# A nanobody against a Pasteurellaceae winged helix-turn-helix protein

The target is a winged helix-turn-helix domain-containing protein from Pasteurellaceae: MNTIKDTSTATQRQEIIKALRLGSKSTIQFREEMGICSPAPRVKELRERGFDISTSYRQETDTAGVKHRIGVYTLIAEPETKGIGGK

The starting nanobody is: QVQLQESGGGLVQAGGSLRLSCAASGSEFGDYTMDWDRQAPGKQRELVATISSNGRTLYADSVKGRFTISRDNAKNTVYLQMNSLKPEDTAVYYCNAFLIGDDGGLAEYWGQGTQVTVSS

Structure prediction before any mutation:
């Protein structure tokens, strides 16, 4: 299956919010499932826009027995919409 | 103002299929992320499927493998193909359009919904 990397930051911000509405997502999931290689700058921009996104960490052990800390994003709250018909 | 109109709902037996359509007014359809959400009686509305402006899709675990979201930007329309329907899929299905503007403003619009009823 081909993964298409999207270079538009506006599109990535929208994709991140929709992904997080479905549940918490790891940095690995953003990269591998959505082609978003660097979610952190987009998350910073979203926080600046009023989205309350938390970052937590979990450990995963690879096949060599090495433990890794994996960032996980969770959407806690969204700012109010300004569009007609919002909410 | 963006207006959304859902259609295609109805009564279907378990195991059956339905295809929902959502027609959007406006020439800027292609910039929006489009969703299908659903709300069953007594439950909170939940996101079911989403499709980004470039066609990338995501699904709730409860429908993955059974539902397919798609969009036709030339017709300003988004679709939800629903296969292998279960009684648990019974809900009002809502179309949603979502945009985070360059000025930081958020726009989100909802349709009025279409009823899907799956009988056992």
């Amino acid at each position: 299956m081909n993964t298409i990397k999207d270079t538009s930051t506006a599109t990535q911000r929208q994709e991140i919010i929709k992904a997080l509405r479905l549940g918490s997502k790891s940095t690995i999931q953003f990269r591998e499932e959505m082609g978003i290689c660097s979610p952190a700058p987009r998350v910073k921009e979203l926080r600046e826009r009023g989205f309350d996104i938390s970052t937590s960490y979990r450990q995963e052990t690879d096949t060599a027995g090495v433990k890794h800390r994996i960032g996980v994003y969770t959407l806690i709250a969204e700012p109010e919409t300004k569009g007609i018909g919002g909410k | 103002q963006v207006q959304l109109q859902e259609s295609g709902g109805g009564l279907v037996q378990a195991g059956g299929s339905l295809r929902l359509s959502c027609a959007a007014s406006g020439s800027e359809f292609g910039d929006y992320t489009m969703d299908w959400d659903r709300q069953a009686p007594g439950k909170q509305r939940e996101l079911v499927a989403t499709i980004s402006s470039n066609g990338r899709t995501l699904y709730a675990d409860s429908v993955k493998g059974r539902f397919t979201i798609s969009r036709d930007n030339a017709k300003n329309t988004v679709y939800l193909q629903m296969n292998s329907l279960k009684p648990e899929d019974t809900a009002v299905y809502y179309c949603n359009a979502f945009l985070i503007g360059d000025d930081g403003g958020l726009a989100e619009y909802w349709g009025q919904g279409t009823q899907v009823t799956v009988s056992s």

Residues are numbered sequentially along each chain, without an antibody numbering scheme. All structures and binding effects here are inferred by computation rather than observed.

The site centers on a target helix carrying T11, Q14, E15, K18 and L22, flanked by M34, F51 and the C-terminal tail. The binder's CDR1 lies near target Q14 and K18, CDR2 covers E15 and M34, and CDR3 runs from the helix to the tail. Each trial edits the best design so far.

## The edges of the interface

Trial 1. Relative to the starting design, T33P+L106P is predicted to make a much poorer binder. No reliable pose emerges. Binder T33 had hydrogen-bonded to target Q14, and binder L106 had paired its backbone with target K82. Proline lacks both a hydroxyl and a backbone NH, so either edit could be responsible.

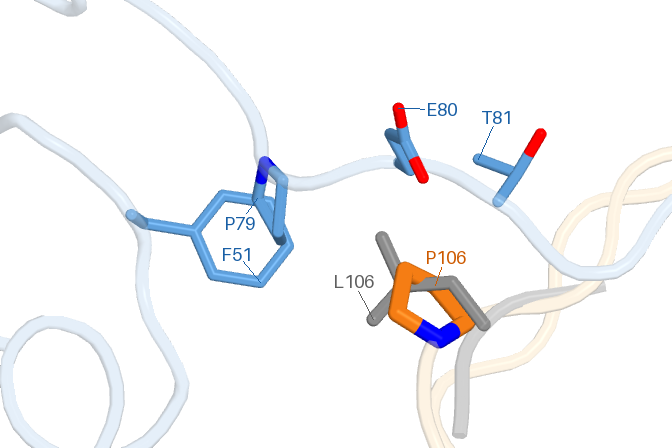
L106P near target F51, P79 and T81, with the old side chain gray, the new one orange and target residues blue. Throughout, dashed lines are the polar contacts of just the one model drawn; the text follows the consensus of the predictions, so the two can differ.

Trial 2. D31N+L58E counts as a loss for predicted binding. Binder N31 keeps the backbone hydrogen bond to target Q14. In CDR2, E58 gains a salt bridge to target K25 but gives up leucine's packing on L22 and M34, apparently a poor trade.

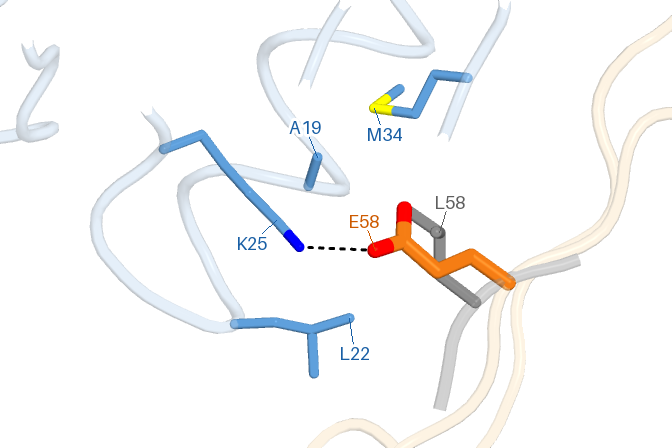
L58E among target A19, L22, K25 and M34.

Trial 3. R56E+Y59E is expected to destabilize the complex. Binder R56 had formed a salt bridge with target E15 and both packed on and hydrogen-bonded to M34. Glutamate instead puts a negative charge beside E15, so repulsion is the likely cause. Binder position 59 only grazes target L22 either way.

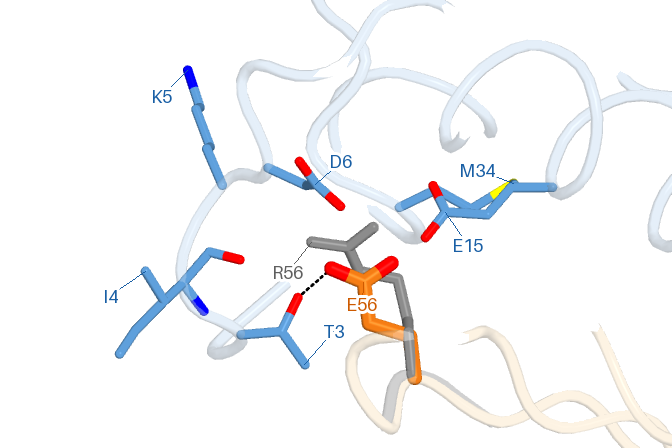
R56E near target E15 and M34.

## Around target K18

Trial 4. T50V+N96S+G101S makes a better predicted binder, and all three edits are carried forward. Binder V50 packs on target K18 as threonine did, with a methyl in place of the hydroxyl that may better suit lysine's hydrocarbon stem. Binder S96 drops asparagine's hydrogen bond to K18, D35 stops packing there, and S101 remains marginal to target R49. The contacts do not reveal which edit helps.

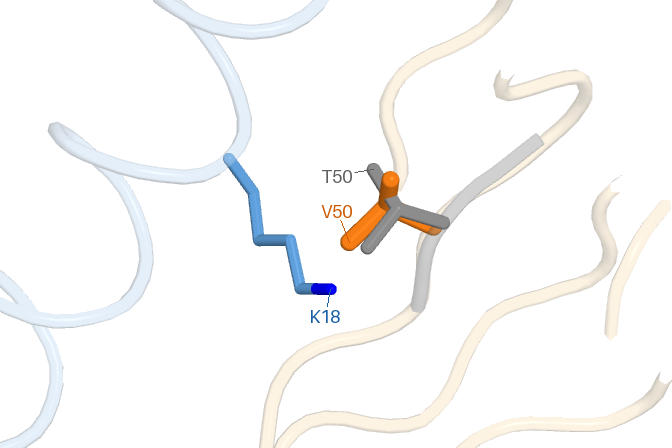
T50V beside target K18.

## CDR2 and CDR3 along the helix

Trial 5. L58G+L99H+G105Q is a heavy loss for predicted binding, with no dependable pose. Glycine removes the binder side chain that covered target A19 and M34. CDR3 positions 99 and 105 had hardly met the target, which makes L58G the main suspect, though changes in loop shape could also matter.

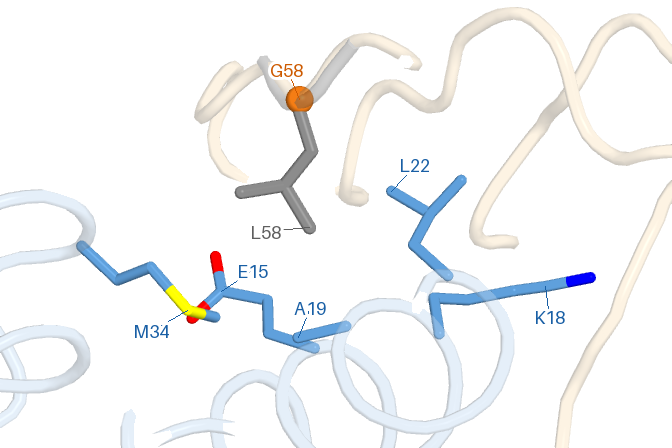
L58G, with the variant laid onto the earlier pose, near target A19, L22 and M34.

Trial 6. L58R+L99V+D102S is computed to destabilize the complex greatly, and the binder cannot be placed with confidence. Arginine brings a long, charged side chain to the nonpolar patch at target A19 and M34, a plausible mismatch. Binder D102 had a backbone hydrogen bond to target R49, so its edit may contribute.

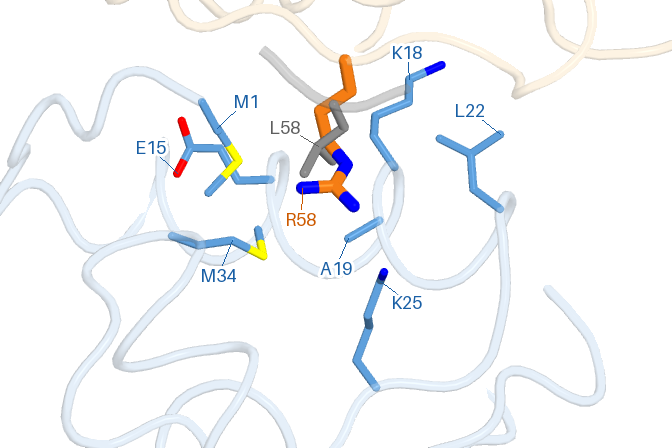
L58R near target K18, A19, K25 and M34.

Trial 7. Compared with the best design so far, N54H+L58H+I100Q is predicted to bind far more weakly. Binder H54 reaches target D6, while H58 leaves A19 for E15 and E33, retaining M34. In CDR3, Q100 hydrogen-bonds to target R13 but loses isoleucine's contacts with Q14 and F51. Binder S53 also releases target T11, and binder F98 releases R21. The new polar contacts seem unable to replace the original fit.

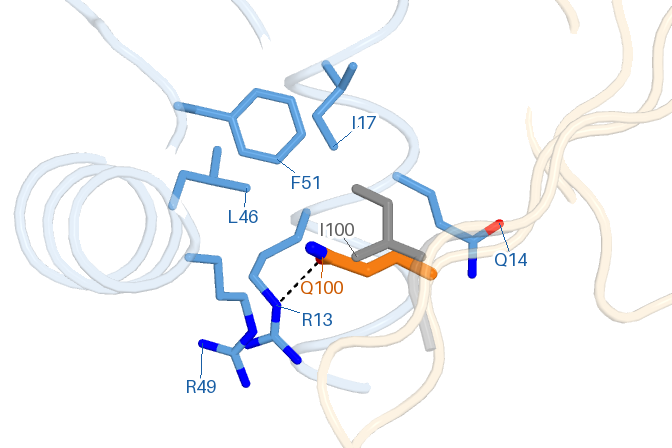
I100Q near target R13, Q14 and F51.

Trial 8. R56Q+Y59W+F98Q ranks as a large loss in predicted binding and yields no trustworthy pose. Binder F98 had lain across target Q14, I17, K18 and R21, a surface that polar glutamine probably covers poorly. R56Q also removes the charge that paired with target E15, and Y59W adds bulk at the rim, so the cause is not isolated.

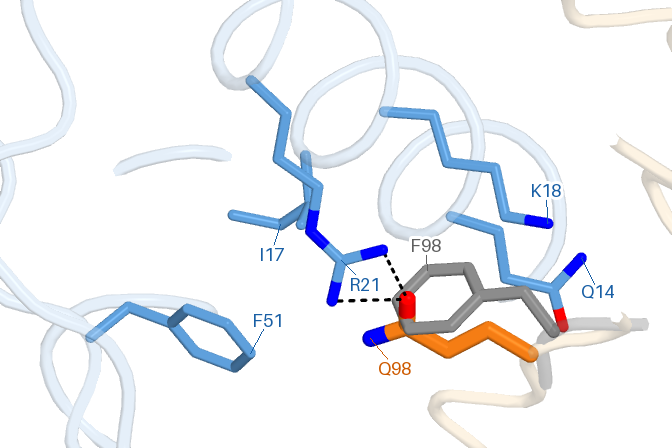
F98Q against target Q14, I17, K18 and R21.

Trial 9. S53L+F98Y+Y109E is expected to destabilize the complex. Binder L53 trades a hydrogen bond to target T11 for packing. Binder Y98 keeps most of the ring's contacts and makes a backbone hydrogen bond to target Q14, but loses R21. Binder D35 packs on target K18 again, and E109 only brushes the tail. The lost T11 and R21 contacts may outweigh the gains.

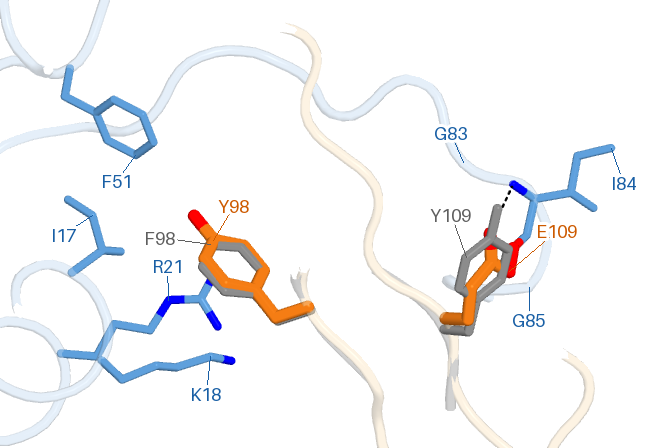
F98Y and Y109E near target I17, K18, R21 and I84.

## The surface around target E15 and M34

Trial 10. R56L+A107I makes a stronger predicted binder, and both edits are kept. Binder L56 still packs on target E15 and M34, although arginine's salt bridge and hydrogen bond are gone. Binder I107 lightly touches target G83, and binder N54 now packs on T11. Leucine may cover methionine without the cost of stripping water from a charge, but its effect cannot be separated from that of A107I.

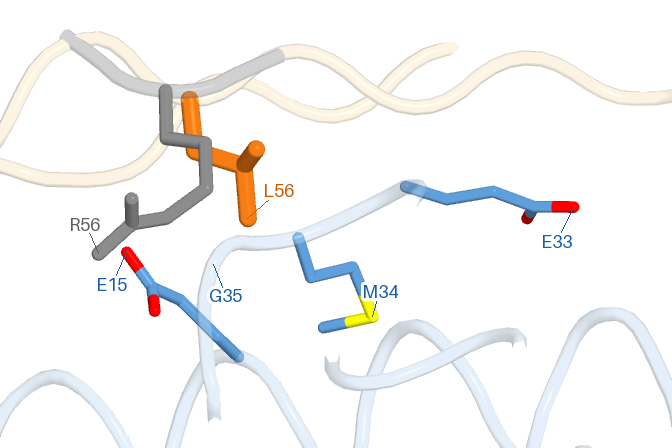
R56L beside target E15 and M34.

Trial 11. L58K+F98L is a major loss for predicted binding, leaving no credible pose. Binder L58 had packed on target K18, A19 and M34, and lysine would put a like charge near K18. Leucine at binder position 98 remains nonpolar but probably cannot span the helix as the flat ring did.

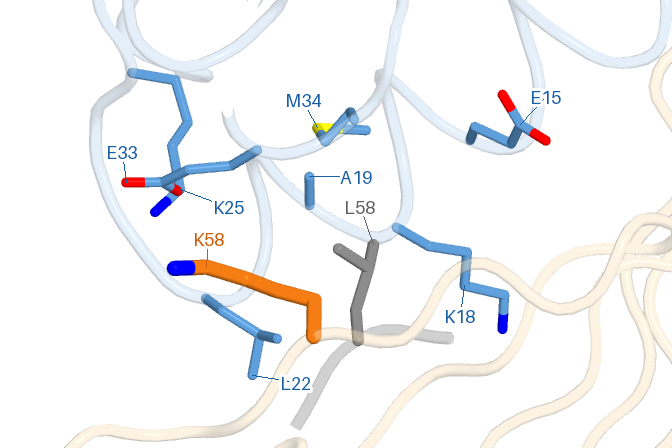
L58K near target K18, A19 and M34.

Trial 12. T33H+L56F+D102Q is modelled as strongly destabilizing, with no well-defined pose. Binder T33 had fitted against target Q14 and K18, and binder L56 against E15 and M34. A larger ring could crowd either spot. Binder D102 had only slight contact with target R49.

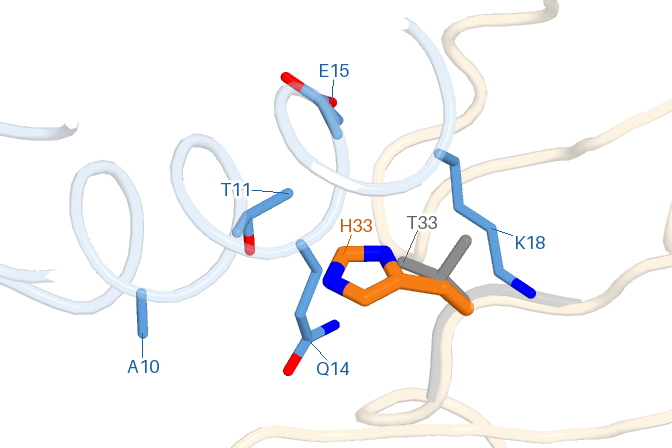
T33H, with the variant laid onto the earlier pose, near target Q14 and K18.

## The helix face and the target's tail

Trial 13. Against the best design so far, Y32F+D35E+Y109R makes a much poorer predicted binder. Binder F32 stays peripheral to target Q14, and E35 keeps the salt bridge to target K18 while adding packing. The clear loss is at binder position 109, where arginine abandons tyrosine's contact with target I84. That alone hardly explains so large a drop.

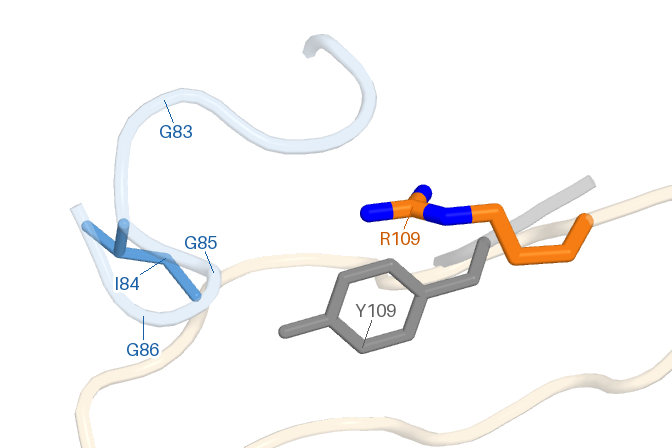
Y109R near target G83, I84 and G85.

Trial 14. Y32L+F98P counts as a severe loss for predicted binding. Binder L32 loses a faint contact with target Q14, and P98 barely reaches the helix that phenylalanine covered. Binder T33, N54 and I100 also stop packing on target K18, T11 and R13, respectively, suggesting that the ring helps seat the surrounding loops.

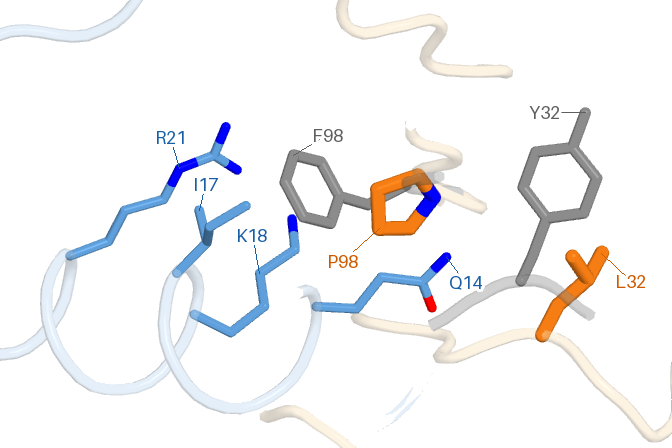
F98P and Y32L near target Q14, I17, K18 and R21.

Trial 15. L106F+I107E leaves the predicted stability of the complex about unchanged, and is not carried forward. Binder F106 keeps the backbone bond to target K82 and extends its packing from F51 to P79 and T81. Binder E107 packs on target G83. This edge appears tolerant, but extra contact brings no evident benefit.

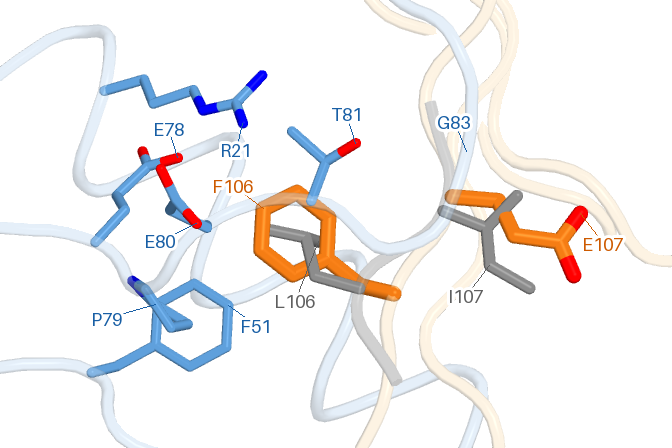
L106F and I107E near target F51, P79, T81 and G83.

## CDR3 and CDR2 across the site

Trial 16. L99Q+I100R is predicted to make a far weaker binder. Binder Q99 gains a backbone hydrogen bond to target Q14, but R100 loses isoleucine's hold on R13, Q14 and F51, perhaps repelled by R13. Binder N54 leaves target T11. New backbone bonds from binder E108 and W110 to the target's tail suggest a shifted pose, and do not compensate.

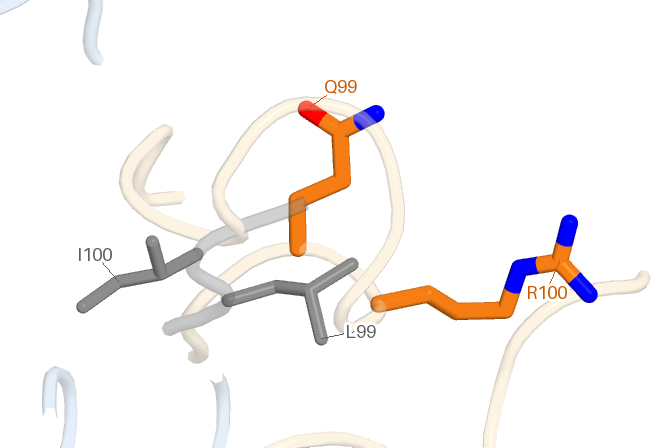
I100R and L99Q, with the old binder laid onto the new pose and no target residue close enough to draw.

Trial 17. V50T+L58K+I107A is a large loss for predicted binding. Two of the edits restore starting residues: binder T50 has no stable target contact, and A107 just skims target T81. Binder K58 loses leucine's packing, while neighboring S52 and L56 lose their bonding and packing at target E15 and M34. A regained bond from binder D102 to target R49 does little to offset this apparent loosening of CDR2.

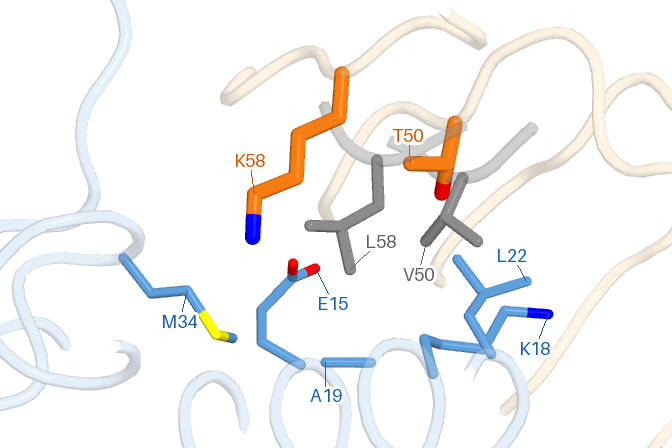
L58K and V50T near target E15, K18, A19 and M34.

## What the target wants from a binder

The best design overall comes from trial 10 and carries T50V+R56L+N96S+G101S+A107I. It is predicted to bind far better than the start, with a confidently modelled interface.

Its sequence is: QVQLQESGGGLVQAGGSLRLSCAASGSEFGDYTMDWDRQAPGKQRELVAVISSNGLTLYADSVKGRFTISRDNAKNTVYLQMNSLKPEDTAVYYCSAFLISDDGGLIEYWGQGTQVTVSS

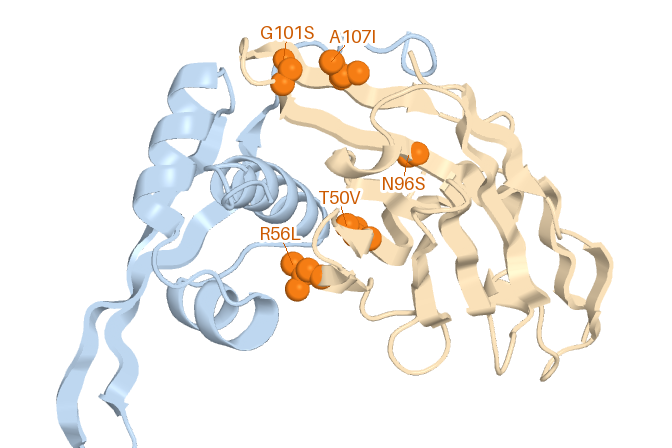
The final complex, with the target pale blue, the binder pale orange and side chains that differ from the start as orange spheres.

The predictions favor nonpolar cover along the target helix, although edits always came in groups and individual roles remain inferences. Binder F98 spans target Q14, I17, K18 and R21, binder I100 reaches R13 and F51, and binder L58 covers A19 and M34. Every variant replacing one of these three fares worse. Medium-sized aliphatic side chains also appear to suit binder positions 50 and 56.

Around this core, the favored design keeps small hydroxyl side chains at binder positions 33, 52 and 53 for target Q14, E15 and T11. Acidic binder D35 and E108 pair with target K18, and E108 also with R21. At the target's tail, binder position 106 accepts leucine or phenylalanine with its backbone bond intact, and binder Y109 covers I84.

The predictions argue against charged or polar side chains at binder positions 58 and 100, an acid facing target E15, large rings at binder positions 33 and 56, and proline at contact positions. They give no reason to sacrifice nonpolar packing for an extra salt bridge or hydrogen bond.